# Reading a Minibinder Interface on an Invasion Associated Locus B Family Protein

The target is an invasion associated locus B family protein from Hyphomicrobiales, and the sequence shown may be one domain of it. The binder is a minibinder of 63 residues.

Target sequence: MTSIKSSWGFRRLALSLSVCAAFLPAQTSAAGGPPESPDAAKKTAALPGGAQAVSETFEDWLVACSVAQGKKRCVINQQQTDAKTQQRLIAVELQPRNGGADGLLVLPFGLELDKGATLKAGDAQIGQTLRFKTCVPQGCVVPVSFEQKTLETLYKAAAVVVTAHAENGQTLSFQISLKGFGPALSRASALGE

Starting binder sequence: MKYKVLNPNLDDPNAGAEQLLFAILLMLIMAKFKNEDDEELVEELDEAIEAVQKALEIVEERQ

This is the structural model for those sequences.
């Protein structure tokens, strides 16, 4: 149980940085030092140019990566705004994994949450009806998980249609563009290795 | 319903920051969902989520 908590969230980050800095100077003392660990299972650490974060755009998809504590995390993301209000309407973010991708769909408020959401590519429903997990200030969140077979379907599709129900009973559909999806997911996977 | 896909690098420098912060927010939420049984980690992730949500609010007020 944390006795000194919320004010220390940023302080603990600063303390962690101090500890990490103490390690770094001590290791650069000699050419011919011991070889770096050959453990390829670690996703050590350099994004291009030594950056702590990278973003790249592939048509309608953003690739975003960050490094924390020597580990890289990469996702692909699409965010859409309502054309009239310019406010965020929906978003999708996926993290590549071995044999698929996991992620989140963010839908607007005002939906009948217990009816869930369905995804279609063309006429084919993708997986089962998805459940809303929680709502945050940015919208209502639906976890998604795609297996490799599903990704292969998506690589051939132009869009995914998300169907949900408004509280008033109206069926609502949201279209997620797949322009750039395959290259973006491949890039995020490559950068996260 | 009419949508515009955000192009994070081309529309507005403040929109680029907002889009990246939102992607970071979703990374944190995803990490929380994958670690719900680790109460200490969830507490730390909630603090990080709140910090990013505050940053988003600031960026949105500036446009």
């Amino acid at each position: 149980m944390t006795s000194i908590k919320s004010s220390w969230g940023f302080r603990r980050l600063a303390l962690s940085l101090s500890v990490c800095a103490a390690f770094l100077p001590a290791q650069t003392s000699a050419a011919g030092g011991p070889p770096e660990s050959p453990d390829a299972a670690k996703k050590t650490a350099a994004l291009p140019g030594g950056a702590q974060a990278v973003s790249e755009t592939f048509e309608d998809w953003l690739v975003a990566c960050s490094v924390a504590q020597g580990k890289k995390r990469c996702v692909i993301n699409q965010q859409q705004t309502d054309a009239k209000t310019q406010q965020r309407l929906i978003a999708v973010e996926l993290q590549p994994r071995n044999g698929g991708a996991d992620g989140l769909l963010v839908l607007p408020f005002g939906l009948e949450l217990d009816k869930g959401a369905t995804l279609k590519a063309g006429d084919a429903q993708i997986g089962q009806t998805l459940r809303f997990k929680t709502c945050v200030p940015q919208g209502c969140v639906v976890p998604v998980s795609f297996e490799q077979k599903t990704l292969e379907t998506l690589y051939k599709a132009a869009a995914v249609v998300v169907t949900a129900h408004a509280e008033n009973g109206q069926t609502l559909s949201f279209q997620i563009s797949l322009k750039g999806f395959g290259p973006a997911l491949s890039r995020a996977s490559a950068l996260g290795e | 319903m009419k949508y515009k896909v955000l192009n994070p690098n081309l529309d507005d420098p403040n929109a680029g920051a907002e889009q990246l912060l939102f992607a970071i927010l979703l990374m944190l939420i995803m990490a929380k969902f994958k670690n719900e049984d680790d109460e200490e980690l969830v507490e730390e992730l909630d603090e990080a989520i709140e910090a990013v949500q505050k940053a988003l609010e600031i960026v949105e007020e500036r446009q």

## The site and the starting contacts

The site is built mostly from target strands. One stretch, Q78 to D82, lies beside the binder's N-terminal segment, where the backbones of K2, K4 and L6 hydrogen-bond with target A83, T81 and Q79. Next to it is a nonpolar surface that includes target V75, A91, L104 and V106, and the binder's first helix lies across it with F22, L26, M27, M30 and F33. Charged target residues surround this surface: D60, R73, R88, D102 and K133. Binder E18 and E60 both form salt bridges with R88, K34 pairs with D102, and E36 with K133. The second helix adds Q53, which hydrogen-bonds to target Q138.

Each trial below changes the incumbent, the best design so far, at two or three positions. Every structure and every outcome here is computed; none has been measured.

## The first helix and the chain's beginning

Trial 1 combines the mutations F22L, F33N and E47L. Predicted affinity stays level, so the starting design remains the incumbent. F22 touches target Q79, R88, A91 and Q138, while L22 keeps only Q79 and Q138. F33 packs against L104, K133, T134, V141 and P143; N33 retains K133 alone. Residue 47 has no lasting target contact in either form. The lost contacts would suggest a penalty, and they do not explain why none is predicted.

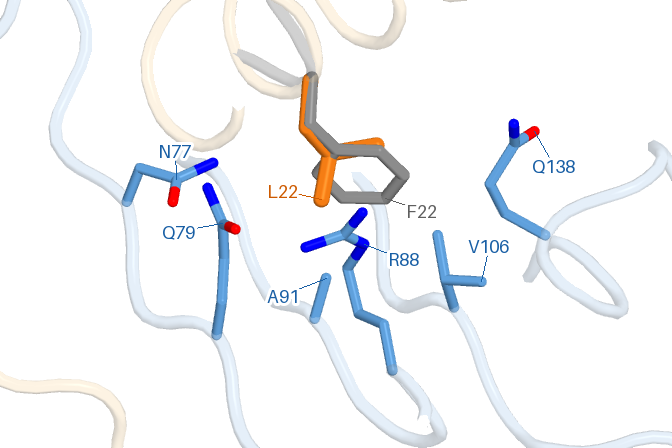
Close-up of F22L, with the old side chain gray, the new one orange and the target's residues blue, among them Q79, R88, A91 and Q138. Here and below, any dashes link polar atoms that lie close in one sampled model; the text follows the consensus of the predictions, so the two can differ.

Trial 2 brings M1A, E47D and A51S. The prediction again shows no real difference, and the incumbent is kept. M1 rests on target L89 and F174, a contact that the much smaller A1 gives up. Positions 47 and 51, on the second helix, have little or nothing to do with the target before or after. The likely reading is that the side chain at the very start of the chain adds little to predicted binding.

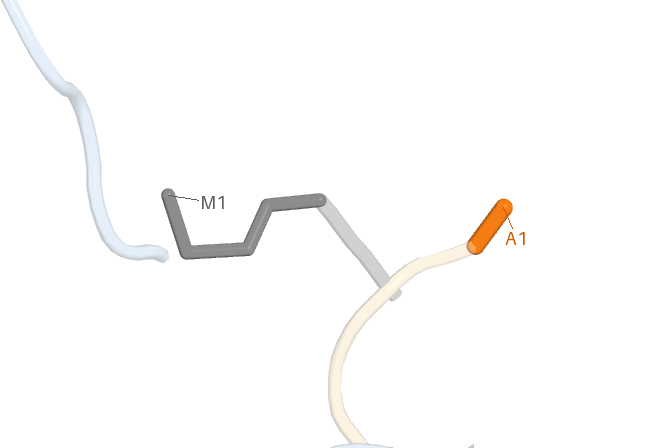
Close-up of M1A, with the old binder laid onto the new pose and no target residue close enough to be drawn.

Trial 3 makes the mutations Q19E, A23H and F33Y. It falls far behind in the prediction, and the incumbent stands. E19 still hydrogen-bonds to target Q79. A23 sits against N77, whereas H23 turns to V75 and E93 and hydrogen-bonds to E93. Y33 keeps K133 and P143 but loses L104, T134 and V141. Nearby, M27 loses its backbone hydrogen bond to E93. Putting a larger, polar side chain at 23 may disturb this part of the helix, though the trial cannot separate the three mutations.

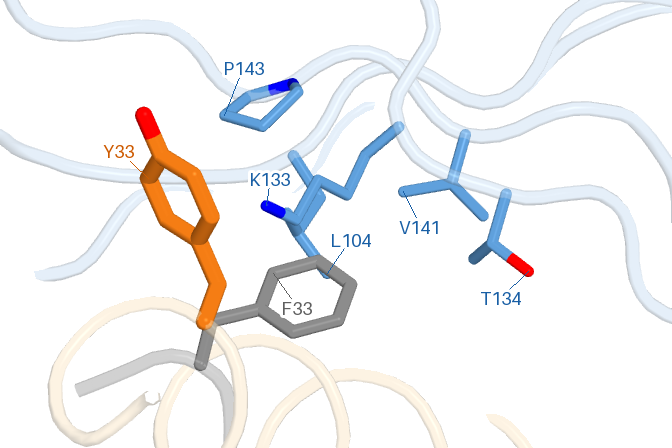
Close-up of F33Y, with target L104, K133, T134, V141 and P143.

## The N-terminal segment and the helix behind it

Trial 4 tests L6F, L20V and E43G. The modelled interaction is about as strong as before, and the incumbent does not change. F6 keeps the backbone pairing with target Q79 and still touches that residue, but no longer packs against T81. L20 only grazes the target, as does V20, and residue 43 makes no lasting contact. The whole binder shifts somewhat, and K2 loses its backbone hydrogen bond with A83. The contacts do not show what makes up for that loss.

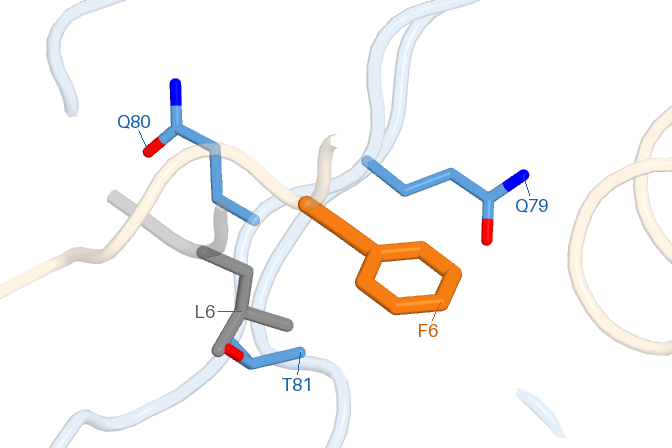
Close-up of L6F, with target Q79, Q80 and T81.

Trial 5 joins L26V, Q53L and E60Q. There is a large predicted loss, so the incumbent is retained. L26 packs against target E93, L104 and V106; the shorter V26 no longer reaches V106. L53 gives up the hydrogen bond to Q138 and sits on P137 instead. Q60, without a negative charge, cannot keep the salt bridge with R88. All three mutations weaken a contact, and a smaller side chain in the nonpolar centre is a plausible contributor, but none can be singled out.

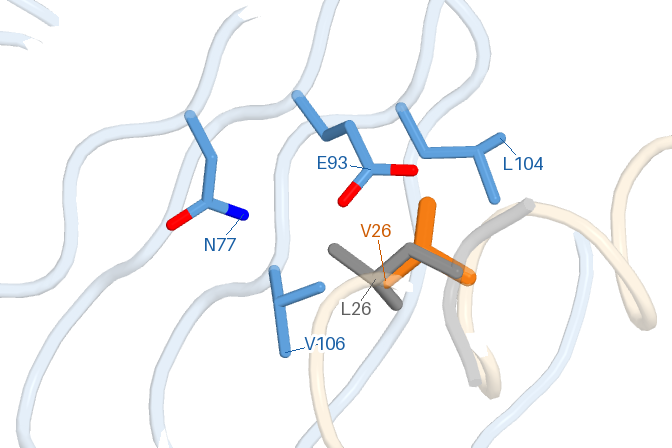
Close-up of L26V, with target N77, E93, L104 and V106.

Trial 6 carries V5I, L6M and A23V. This design comes out ahead in the prediction and becomes the new incumbent, with all three mutations carried forward. I5 touches the same target residues as V5: D60, Q78 and Q80. M6 likewise keeps Q79 and T81, along with the backbone pairing to Q79. V23 remains against N77, and M27 loses contact with A64. The new side chains are all nonpolar, as the old ones were, but the contact pattern hardly changes and does not explain the gain.

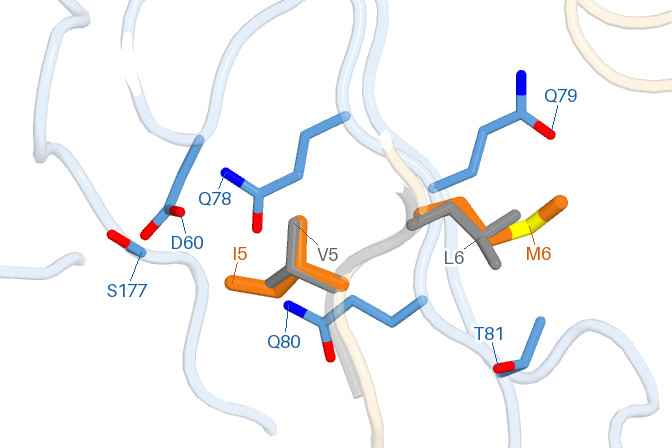
Close-up of V5I and L6M, with target D60, Q78, Q79, Q80, T81 and S177.

## The strand's outer face and the R88 corner

Trial 7 introduces K2Q, I5L and N7Q. Predicted affinity neither rises nor falls appreciably, and the incumbent carries on. Q2 preserves the hydrogen bond with target A83, which runs between backbones. L5 covers D60, Q78 and Q80 just as I5 does. N7 has no lasting contact, and Q7 merely brushes E59 and D60. One nonpolar side chain has replaced another of the same size at 5, which fits the level result.

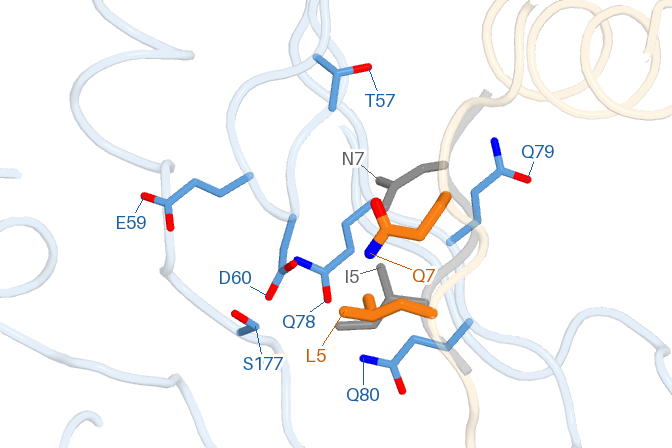
Close-up of I5L and N7Q, with target T57, E59, D60, Q78, Q79, Q80 and S177.

Trial 8 pairs N7S and F22Y with E60N. The outcome is a near tie, leaving the incumbent in place. S7 is as free of contacts as N7. Y22 keeps every contact of F22, with target Q79, R88, A91 and Q138, probably because it retains the aromatic ring. N60 loses the salt bridge with R88, while Q53 gains a contact with P137.

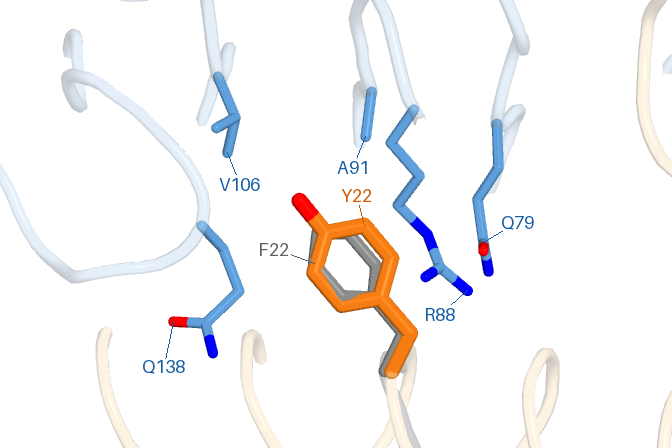
Close-up of F22Y, with target Q79, R88, A91, V106 and Q138.

Trial 9 consists of M1Q, I5V and Q19R. It is predicted to bind about as well as the incumbent, which is not replaced. Q1 leaves target L89 and just brushes Q175. V5, slightly smaller than I5, holds D60 and Q78 but not Q80. R19 adds a contact with L62 and keeps the hydrogen bond to Q79, which comes from the binder's backbone and so need not depend on the side chain. Small losses and a small gain may roughly cancel.

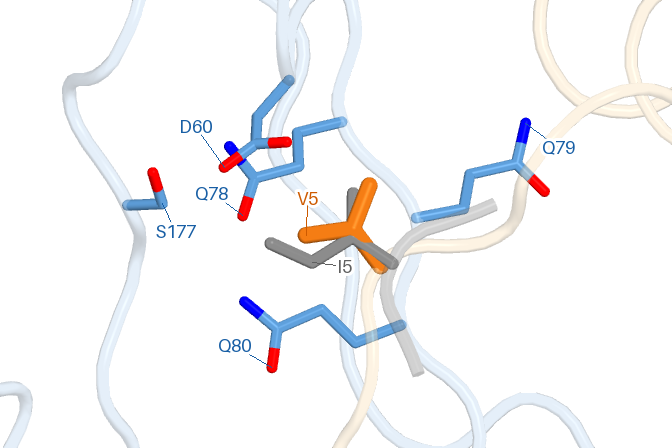
Close-up of I5V, with target D60, Q78, Q79, Q80 and S177.

## Along the first helix

Trial 10 puts together V23F, L26P and Q53N. Predicted affinity falls steeply, and the incumbent is unchanged. Before the mutations, V23 lies against target N77, L26 against E93, L104 and V106, and Q53 hydrogen-bonds to Q138. Afterwards the model cannot place the binder reliably, so no new contacts can be read. Proline disrupts helices, and position 26 is inside one, which makes L26P a likely cause; the other two mutations may also contribute.

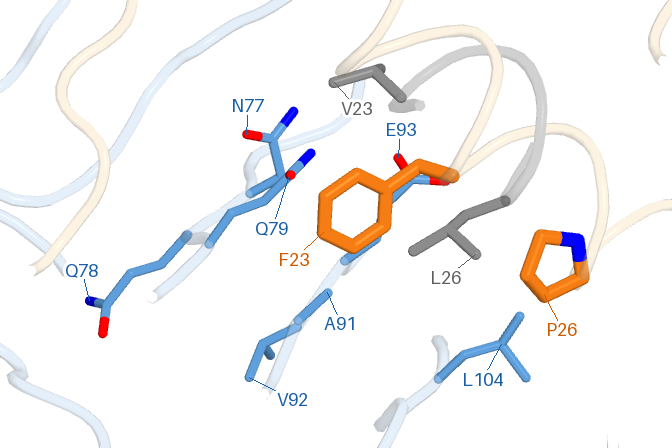
Close-up of V23F and L26P, with target N77, Q78, Q79, A91, V92, E93 and L104.

Trial 11 sets Q19E and L20I alongside E60R. The two designs are predicted to be equals, and the incumbent keeps its place. E19 retains the backbone hydrogen bond to target Q79, and I20 grazes S55 and L62 as L20 does. R60 loses the salt bridge with R88, as expected for two positive charges. Since E18 still pairs with R88, the bridge from 60 may be partly redundant.

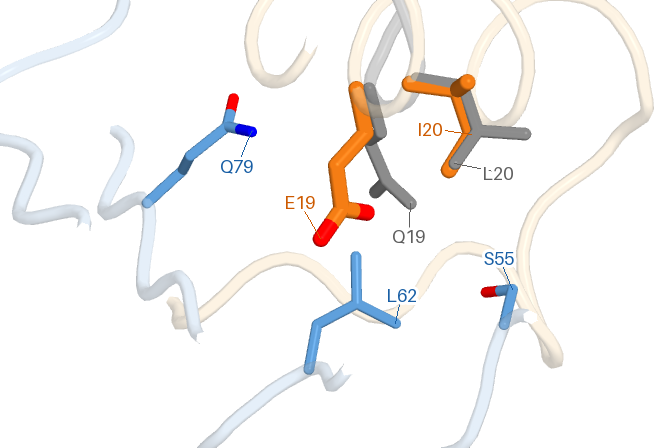
Close-up of Q19E and L20I, with the old binder laid onto the new pose and target S55, L62 and Q79.

Trial 12 has the mutations Q19F and A31D. The modelled interaction gets stronger, and this design becomes the incumbent with both mutations. Q19 offers target Q79 only a backbone hydrogen bond; F19 keeps that and packs against L62, N77 and Q79. A31 touches nothing on the target, whereas D31 forms a salt bridge with R73. Added nonpolar contact and a pairing of opposite charges both suit their surroundings, but the trial does not divide the gain between them. One less favourable change is that K34 now sits near R73, which has the same charge.

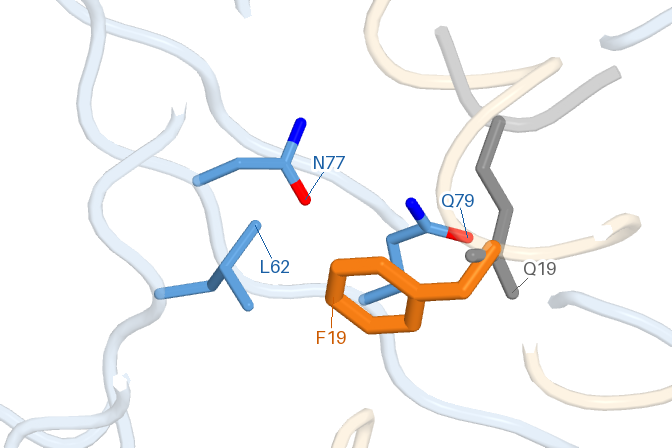
Close-up of Q19F, with target L62, N77 and Q79.

Trial 13 applies K2E, E18D and M30F. No meaningful change is predicted, and the incumbent holds. E2 keeps the backbone pairing with target A83 despite its reversed charge. D18, still negative, preserves the salt bridge with R88. M30 packs against E93, G103 and L104; F30 exchanges E93 for D102. Each replacement keeps the main character of the contact it inherits, which may be why the result is level.

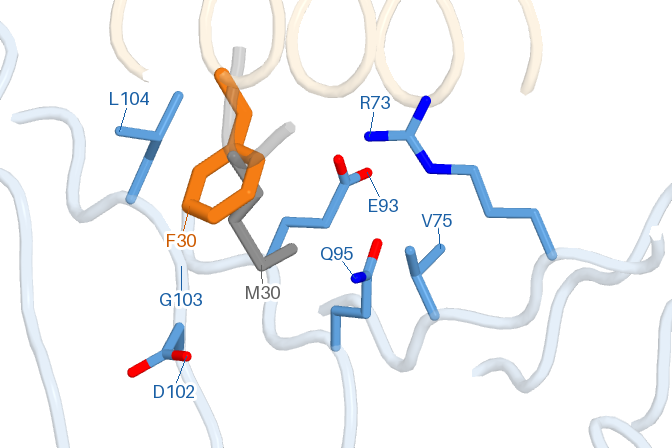
Close-up of M30F, with target R73, V75, E93, Q95, D102, G103 and L104.

## The Q138 edge and the loop before the helix

Trial 14 contains F22W and Q53M. It finishes level with the incumbent, which stays. W22 keeps target Q79, R88, A91 and Q138 but loses V106. M53 trades the hydrogen bond to Q138 for packing against V136, P137 and Q138. The salt bridge between E60 and R88 disappears. Nonpolar contact gained at 53 may offset the polar contacts lost.

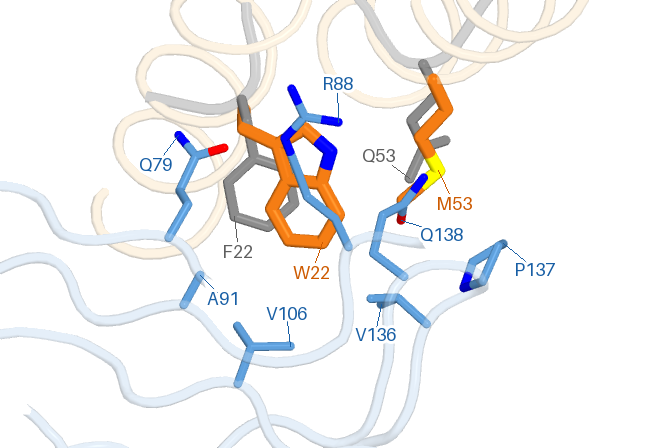
Close-up of F22W and Q53M, with target Q79, R88, A91, V106, V136, P137 and Q138.

Trial 15 includes N7K, P8L and L45Y. It shows a predicted gain and becomes the incumbent, with all three mutations. N7 has no lasting contact, while K7 forms a salt bridge with target D60 and hydrogen-bonds to the backbone of E59. L8 remains on L62, as P8 was. Residue 45 stays away from the target, and I5 loses its contact with Q80. The new pairing of opposite charges at 7 is the clearest candidate for the gain, though not an isolated one.

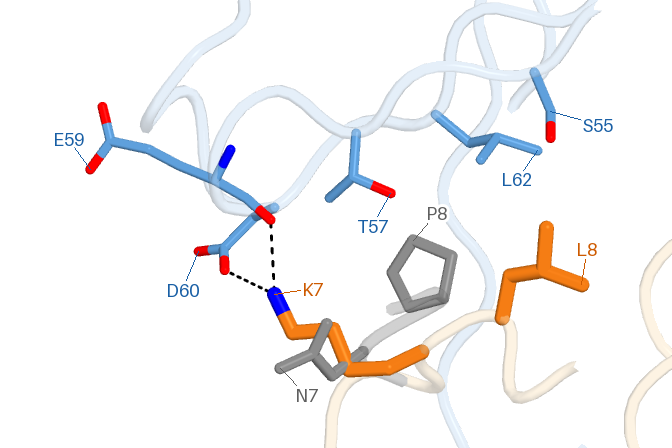
Close-up of P8L and N7K, with target S55, T57, E59, D60 and L62.

The design from trial 15 is the overall best, and its predicted improvement over the starting design is large.

Final binder sequence: MKYKIMKLNLDDPNAGAEFLLFVILLMLIMDKFKNEDDEELVEEYDEAIEAVQKALEIVEERQ

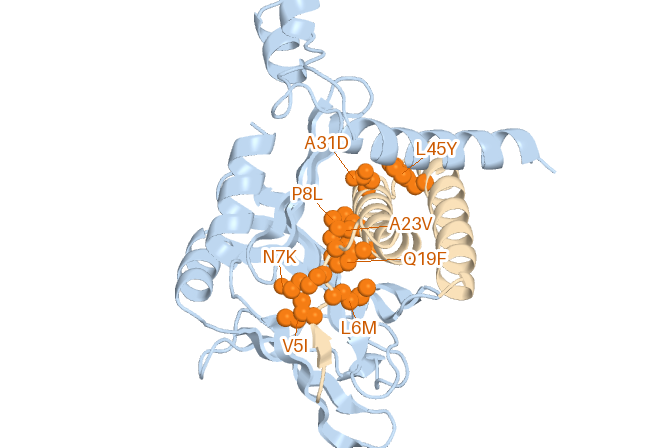
The whole final complex, with the target pale blue, the binder pale orange and the side chains that differ from the start shown as orange spheres.

## What this target wants from a binder

The predictions favor an N-terminal segment whose backbone pairs with target Q79 and T81, and usually A83. Side chains matter less at 1 and 2, where quite different replacements come out level. Position 5 accepts valine, isoleucine or leucine against D60 and Q78. At 7, lysine suits the acidic D60, although its gain arrives with two other mutations.

On the first helix, position 19 does well with phenylalanine over L62 and Q79, and 31 with aspartate facing R73; these two share one gain. Position 22 tolerates leucine and any of the aromatics tried, and 30 takes methionine or phenylalanine. Leucine at 26, against L104 and V106, looks worth keeping, since valine and proline there both appear in large losses. At 23, a small nonpolar residue is the safer choice, because histidine and phenylalanine also appear in such losses. Position 33 is unclear: asparagine comes out level, while tyrosine belongs to a losing set.

A negative charge at 18 pairs well with R88, as both glutamate and aspartate show. The one at 60 seems dispensable, because designs without that salt bridge can still hold level. At 53, glutamine or methionine is compatible with a level result, while leucine and asparagine occur only in losing combinations.

What to avoid most clearly is proline within the first helix. Caution also applies to polar or bulky replacements at 23 and to shortening L26, bearing in mind that none of these was tested alone.